# Mutating a minibinder against a STAS-like protein

Target, a STAS-like domain-containing protein from Xanthomonadaceae: MNKTYSIEETDLASRASAAALRNEVEDVLRSGHVVLDFKSVLSVSESYADEFFGVLIEHYSIAWVFGRLQVIGTSPEVVRTIRKAIRYRLELAERRRSRDVVLCEVKDAVRQHVAAFA

Starting binder: NSDSEFFADIMLILLEELKELGVSREDALELKEMFEEAKKIFGDDSPPFQEVLRLIDEMIEENKNQ

The two are predicted to dock like this:
């Protein structure tokens, strides 16, 4: 099942709303693919980005999430905030990530993303 | 193509870490093949995708004797 979510809010700031959308999107991700369209989004708070993307990555993995989830229409400022949230979660989880683990994650992410959205 | 631009930006996080950890020339060449194929499939010439390929080329050059 593939679903596109067109985010209508221009400013994404609330952890509660991030968690609600994450739960809805996660249910679809378990059996399909999701496209999140950020065309109308002007800003994303660090808290929102962490609650949506940070929590998903912690629960699954970067490869699992971004192999099934495509994000489009983001501004550079929004991308920077999302990247910061992801880096923070990786720093919190990682104490001894090996080269092999990181290498496998990159390969898995590319393979899954290409298969899902090509 | 903006459809894969975000994905490339996320992959840069992992690739930057991988470069710090070090990767064999063989693995870097495989990564290059995978991302060049993805670029071709998505038709993506965006700056993040270009940066992905540039970073992988640095990995290959740093490890040309491995």
């Amino acid at each position: 099942m593939n679903k596109t979510y067109s985010i209508e809010e221009t400013d994404l700031a609330s952890r509660a709303s991030a968690a609600a959308l994450r739960n809805e999107v996660e249910d679809v991700l378990r059996s399909g693919h999701v496209v999140l369209d950020f065309k109308s989004v002007l800003s994303v708070s660090e808290s929102y980005a962490d609650e949506f993307f940070g929590v998903l990555i912690e629960h699954y993995s970067i490869a699992w999430v971004f192999g099934r989830l495509q994000v489009i229409g983001t501004s550079p400022e929004v991308v920077r905030t999302i990247r910061k949230a992801i880096r923070y979660r990786l720093e919190l989880a990682e104490r001894r990530r090996s080269r092999d683990v990181v290498l496998c994650e990159v390969k898995d992410a590319v393979r899954q993303h290409v298969a899902a959205f090509a | 193509n903006s459809d894969s631009e975000f994905f490339a930006d996320i992959m840069l996080i992992l690739l930057e870490e991988l470069k710090e950890l070090g990767v064999s020339r063989e693995d870097a060449l495989e990564l290059k093949e995978m991302f060049e194929e993805a670029k071709k499939i998505f038709g993506d010439d965006s700056p993040p995708f270009q940066e992905v390929l540039r970073l992988i080329d640095e990995m290959i050059e740093e490890n040309k004797n491995q």

The site is mostly helical. Binder helix 1 lies along target F66, I82, I86 and V102, and helix 2 runs from target L103 to A118. All structures and outcomes here come from computation rather than experiment. Each variant mutates the incumbent, the best binder so far, and is compared with it.

## D27→N, F35→Y, F42→N

Might the D27→N, F35→Y, F42→N variant bind the target more poorly?

Prediction: Yes, much more poorly. In helix 2, F42 covers target H113, V114, F117 and A118, whereas the small, polar N42 only grazes H113 and A118. Y35 trades packing on target V106 for a hydrogen bond to its backbone, and N27 keeps target L103. Losing the ring at 42 is a plausible cause.

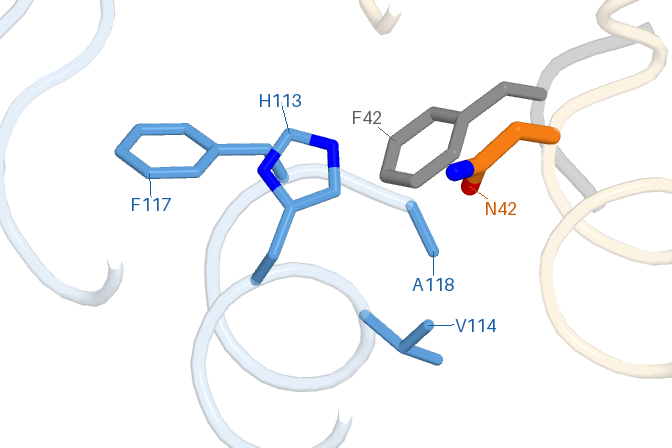
F42→N beside target H113, V114, F117 and A118, with the old side chain gray, the new one orange and target residues blue. The close-ups each come from a single predicted structure, whose polar contacts are dashed; the text goes by what most predictions agree on, which may be fewer bonds.

## I10→W, I13→E, E30→D

With I10→W, I13→E and E30→D, is binding tightened or loosened?

Prediction: Greatly loosened, with no reliable complex to inspect. In the incumbent, I10 touches target F66, I13 lies against target R83, I86 and R87, and E30 pairs with target K107 and R111. Added bulk, charge beside I86 or a shorter acid could each interfere.

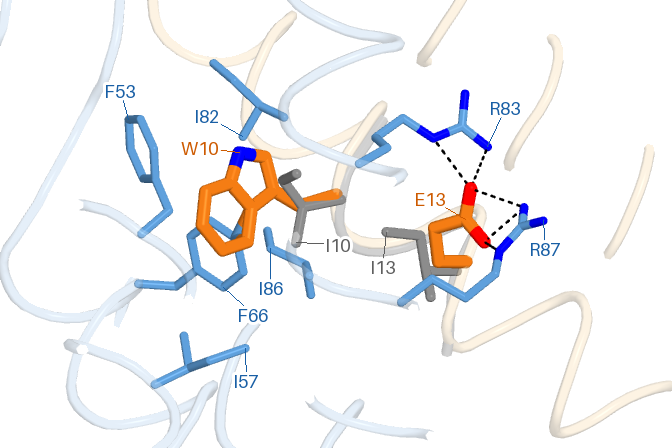
I10→W and I13→E near target F66, R83, I86 and R87.

## D9→Q, I13→Q, L31→W

Would you expect D9→Q, I13→Q and L31→W to help engagement?

Prediction: No, they should hinder it severely, and the binder's placement becomes uncertain. D9 originally meets target V79 and R83, and L31 meets target L103. Position 13 again turns polar beside target I86, a possible shared liability.

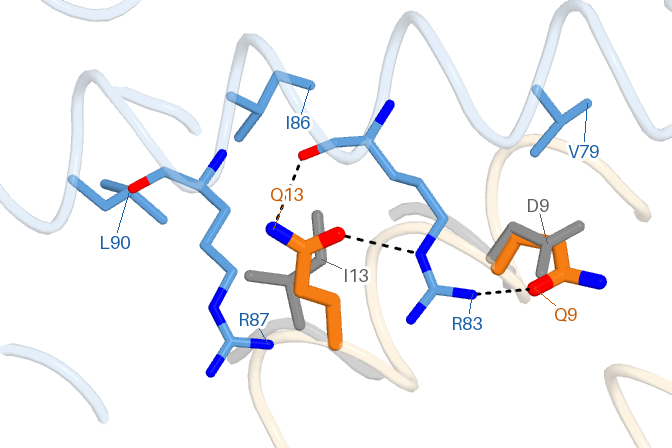
I13→Q and D9→Q near target V79, R83, I86 and R87.

## E30→Q, A38→Y, F42→W

Might the E30→Q, A38→Y, F42→W variant bind more poorly?

Prediction: Yes, poorer binding is expected. W42 keeps the partners of F42, and Y38 packs against target H113 and V114, reaching further than alanine. But Q30 replaces salt bridges to target K107 and R111 with a hydrogen bond to K107. The lost charge may outweigh the added packing.

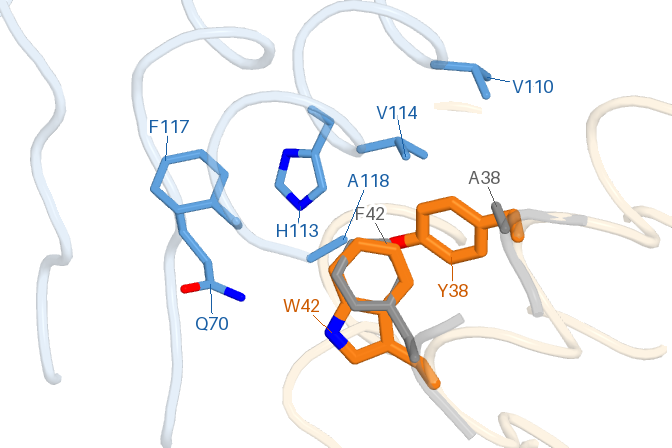
F42→W and A38→Y beside target H113, V114, F117 and A118.

## F7→L, I10→W, V23→Q

With F7→L, I10→W and V23→Q, does binding tighten or loosen?

Prediction: It loosens sharply. W10 reaches beyond target F66 to F53, I57, I62, V65 and I86, and Q23 settles against target R99. However, L7 loses target A109 and V110, and binder F6 leaves target F66. The tryptophan may displace helix 1 despite its broad contact.

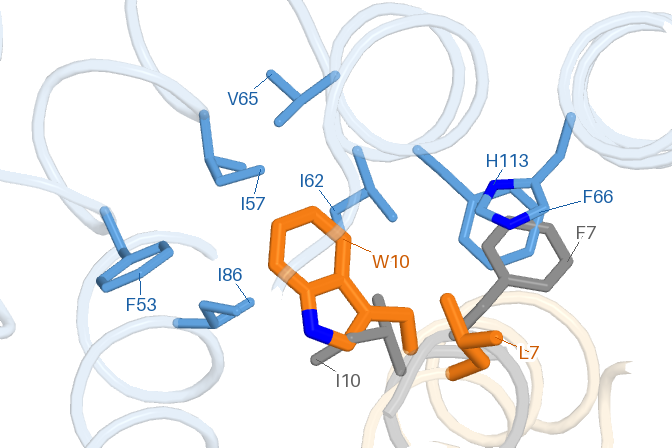
I10→W and F7→L among target F53, I57, I62, F66 and H113.

## N1→M, D3→G, L12→I

Would you expect N1→M, D3→G and L12→I to help engagement?

Prediction: Yes, they should help, and this variant becomes the incumbent. N1 has no lasting contact, but M1 packs against target V79 and forms backbone hydrogen bonds with target G73 and T74. G3 gives up a hydrogen bond to target Q70, while I12, like leucine, only brushes target R83. An anchored N-terminus may explain the gain.

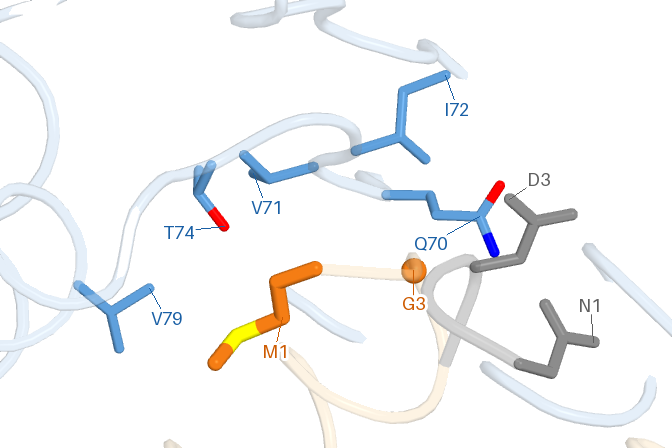
D3→G and N1→M beside target Q70, V71, T74 and V79.

## E20→R, S24→L, L55→I

Might the E20→R, S24→L, L55→I variant bind more poorly?

Prediction: Yes, it should bind less well. None of the original residues holds the target steadily. R20 gains a salt bridge to target E94, L24 skims target R99, and I55 in helix 3 makes no lasting contact. These contacts do not explain the decline.

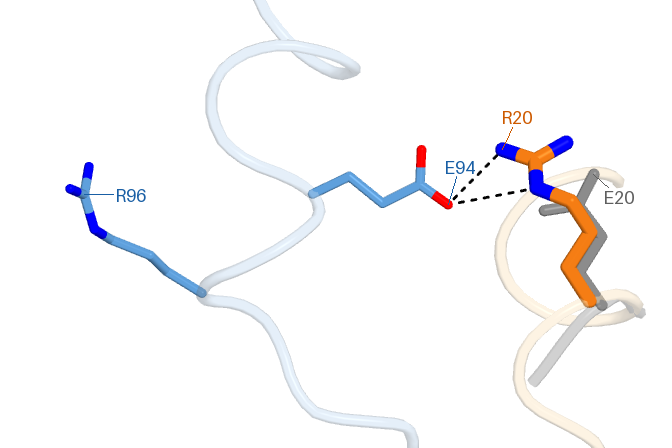
E20→R near target E94 and R96.

## M1→E, E17→R, F35→L

With M1→E, E17→R and F35→L, is binding tightened or loosened?

Prediction: Much loosened, by the look of it. E1 preserves the main contacts of M1. Reversing the charge at 17 removes a salt bridge to target R97, and L35 keeps target V110 but loses V106. Either loss could contribute.

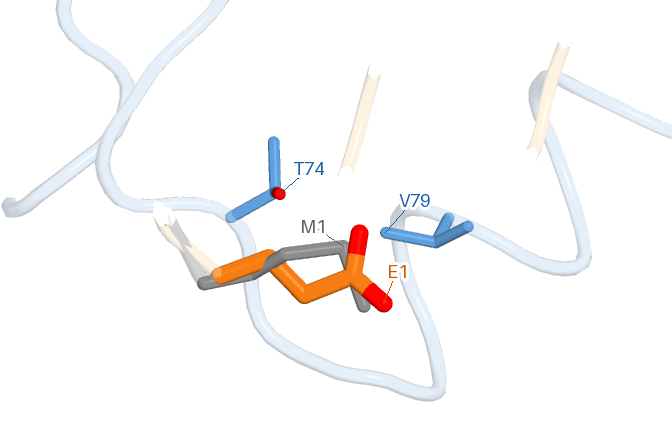
M1→E beside target T74 and V79.

## F6→I, L14→M, A38→L

Would you expect F6→I, L14→M and A38→L to help engagement?

Prediction: No, they should hinder it greatly. I6 gains a backbone hydrogen bond to target V71 but loses T74 and V79, and binder M1 loses its anchor. M14 retains leucine's partners, while L38 presses closer to target V110 and V114. The ring at 6 may help seat the N-terminus.

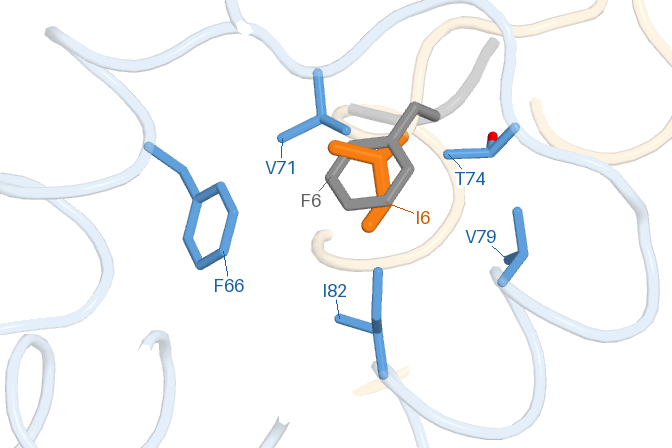
F6→I among target F66, V71, T74, V79 and I82.

## I13→L, L14→A, L21→K

Might the I13→L, L14→A, L21→K variant bind more poorly?

Prediction: No, it should bind better, and it is the new incumbent. L13 adds target L90 to isoleucine's contacts. K21 still lies along target R99 and V102 and now hydrogen-bonds to the backbone of target E94 and R97. A14 gives up packing on target I62, E105 and V106, but binder I10 and M11 now reach I62, perhaps using the freed space.

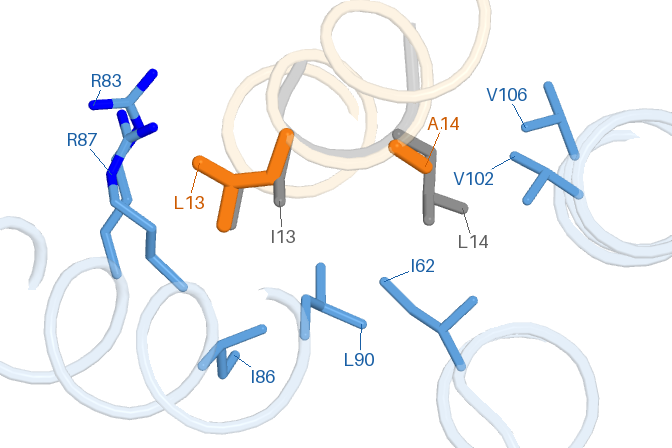
I13→L and L14→A near target I62, I86, L90 and V106.

## F6→H, A14→S, E16→S

With F6→H, A14→S and E16→S, does binding tighten or loosen?

Prediction: It loosens greatly. H6 loses target F66 and T74, S14 puts a hydroxyl near nonpolar target I62, V102 and V106, and S16 drops the salt bridge to target R87. Histidine probably suits this hydrophobic patch less than phenylalanine does.

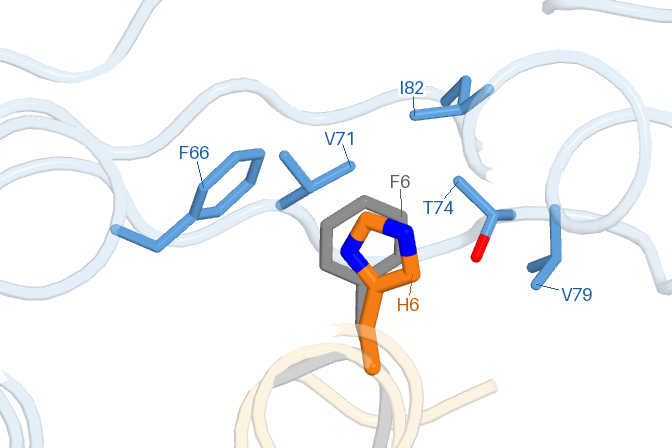
F6→H among target F66, V71, T74, V79 and I82.

## D9→S, R25→H, K39→Q

Would you expect D9→S, R25→H and K39→Q to help engagement?

Prediction: No, engagement seems about the same, so the incumbent stays. S9 exchanges a salt bridge with target R83 for a hydrogen bond involving the backbone, and binder D27 picks up target K107. Positions 25 and 39 have no steady partners before or after. The acid at 9 appears dispensable.

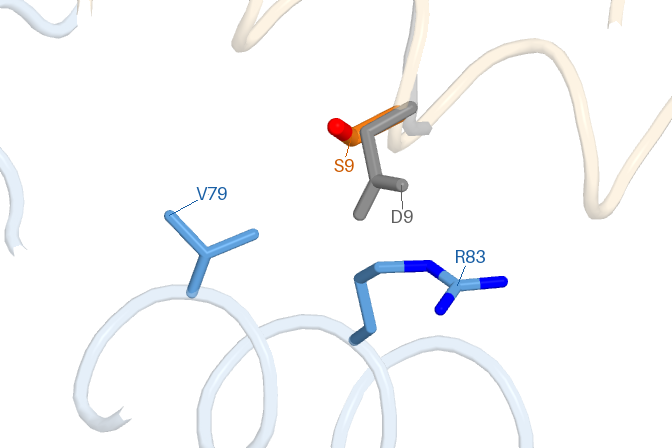
D9→S beside target V79 and R83.

## M1→F, F7→K, L31→F

Might the M1→F, F7→K, L31→F variant bind more poorly?

Prediction: Yes, far more poorly, and no dependable binding mode emerges. Lysine would bring charge where F7 nestles among target F66, A109, V110 and H113. Rings replacing M1 near target V79 and L31 near target L103 might also fit badly.

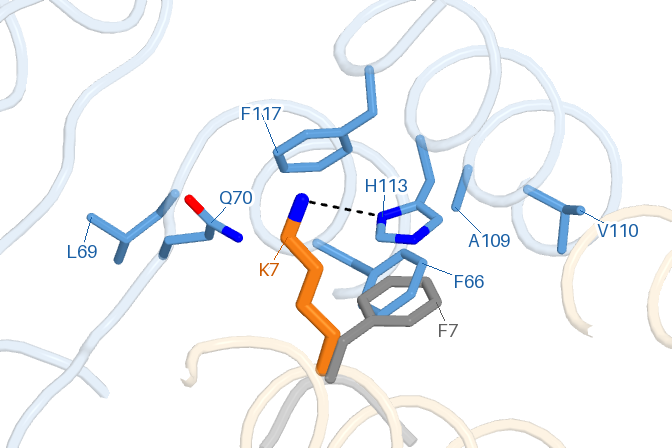
F7→K near target F66, A109, V110 and H113.

## G3→D, F7→Y, L15→M

With G3→D, F7→Y and L15→M, is binding tightened or loosened?

Prediction: Severely loosened, leaving the new contacts unknown. G3 sits lightly by target Q70 to I72, and L15 by target V106. Aspartate at 3 is accommodated in the starting binder, so suspicion falls more on tyrosine's hydroxyl in the largely nonpolar pocket of F7.

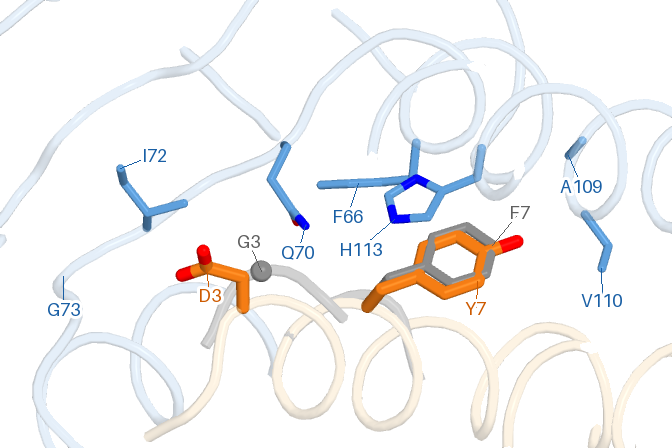
F7→Y and G3→D near target F66, Q70, V110 and H113.

## M11→W, L13→W, E30→D

Would you expect M11→W, L13→W and E30→D to help engagement?

Prediction: No, they should hinder it badly, and the model cannot place the binder with confidence. Tryptophans may crowd the spaces that M11 fills by target I62 and A109 and L13 fills by target I86 and L90. D30 may also fall short of target K107.

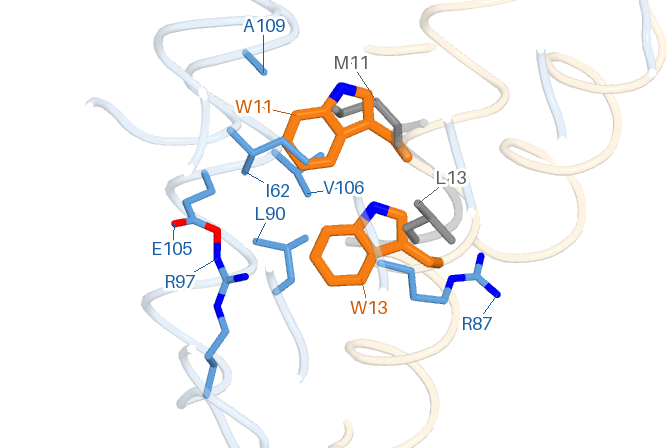
L13→W and M11→W near target I62, R87, L90 and A109.

## D9→V, E20→R, E26→K

Might the D9→V, E20→R, E26→K variant bind more poorly?

Prediction: No, better binding is expected, and these mutations are kept. V9 trades the salt bridge to target R83 for packing against V79 and R83. R20 turns a like-charge encounter with target E94 into a salt bridge, although binder E16 loses target R87. Position 26 has no steady partner either way. E20→R also appears in an earlier, weaker variant, so its benefit may depend on context.

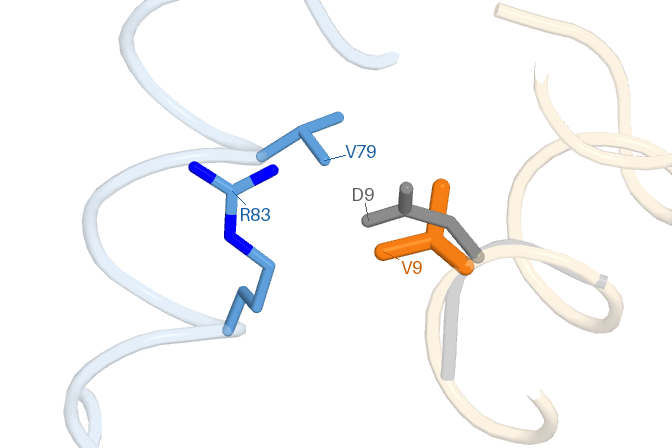
D9→V beside target V79 and R83.

## The resulting binder

The best design overall carries N1→M, D3→G, D9→V, L12→I, I13→L, L14→A, E20→R, L21→K and E26→K. It has a confidently modelled interface and is predicted to bind far better than the start.

Final sequence: MSGSEFFAVIMILALEELKRKGVSRKDALELKEMFEEAKKIFGDDSPPFQEVLRLIDEMIEENKNQ

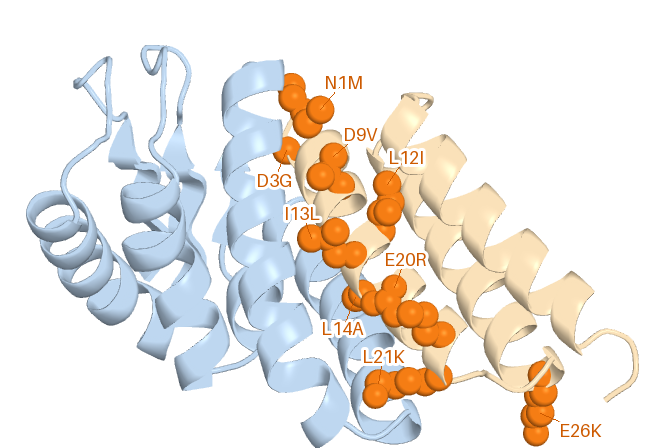
The final complex, with the target pale blue, the binder pale orange and changed side chains as orange spheres.

## What this target wants

Every variant combines mutations, so preferences at single positions are inferences. The predictions favor phenylalanine at binder positions 6 and 7, around target F66, and at 35 and 42, along target V106 to A118. They favor medium-sized nonpolar side chains at 10, 11, 13 and 31, with room for alanine at 14. M1 and V9 cover target V79.

Along the rim, the favored pairings are binder E17 with target R97, R20 with target E94, E30 with target K107, and K21 with the target backbone.

The predictions argue against replacing the four phenylalanines, putting tryptophan at 10, 11, 13 or 31, making 13 polar, reversing the charge at 17, and shortening or neutralizing E30.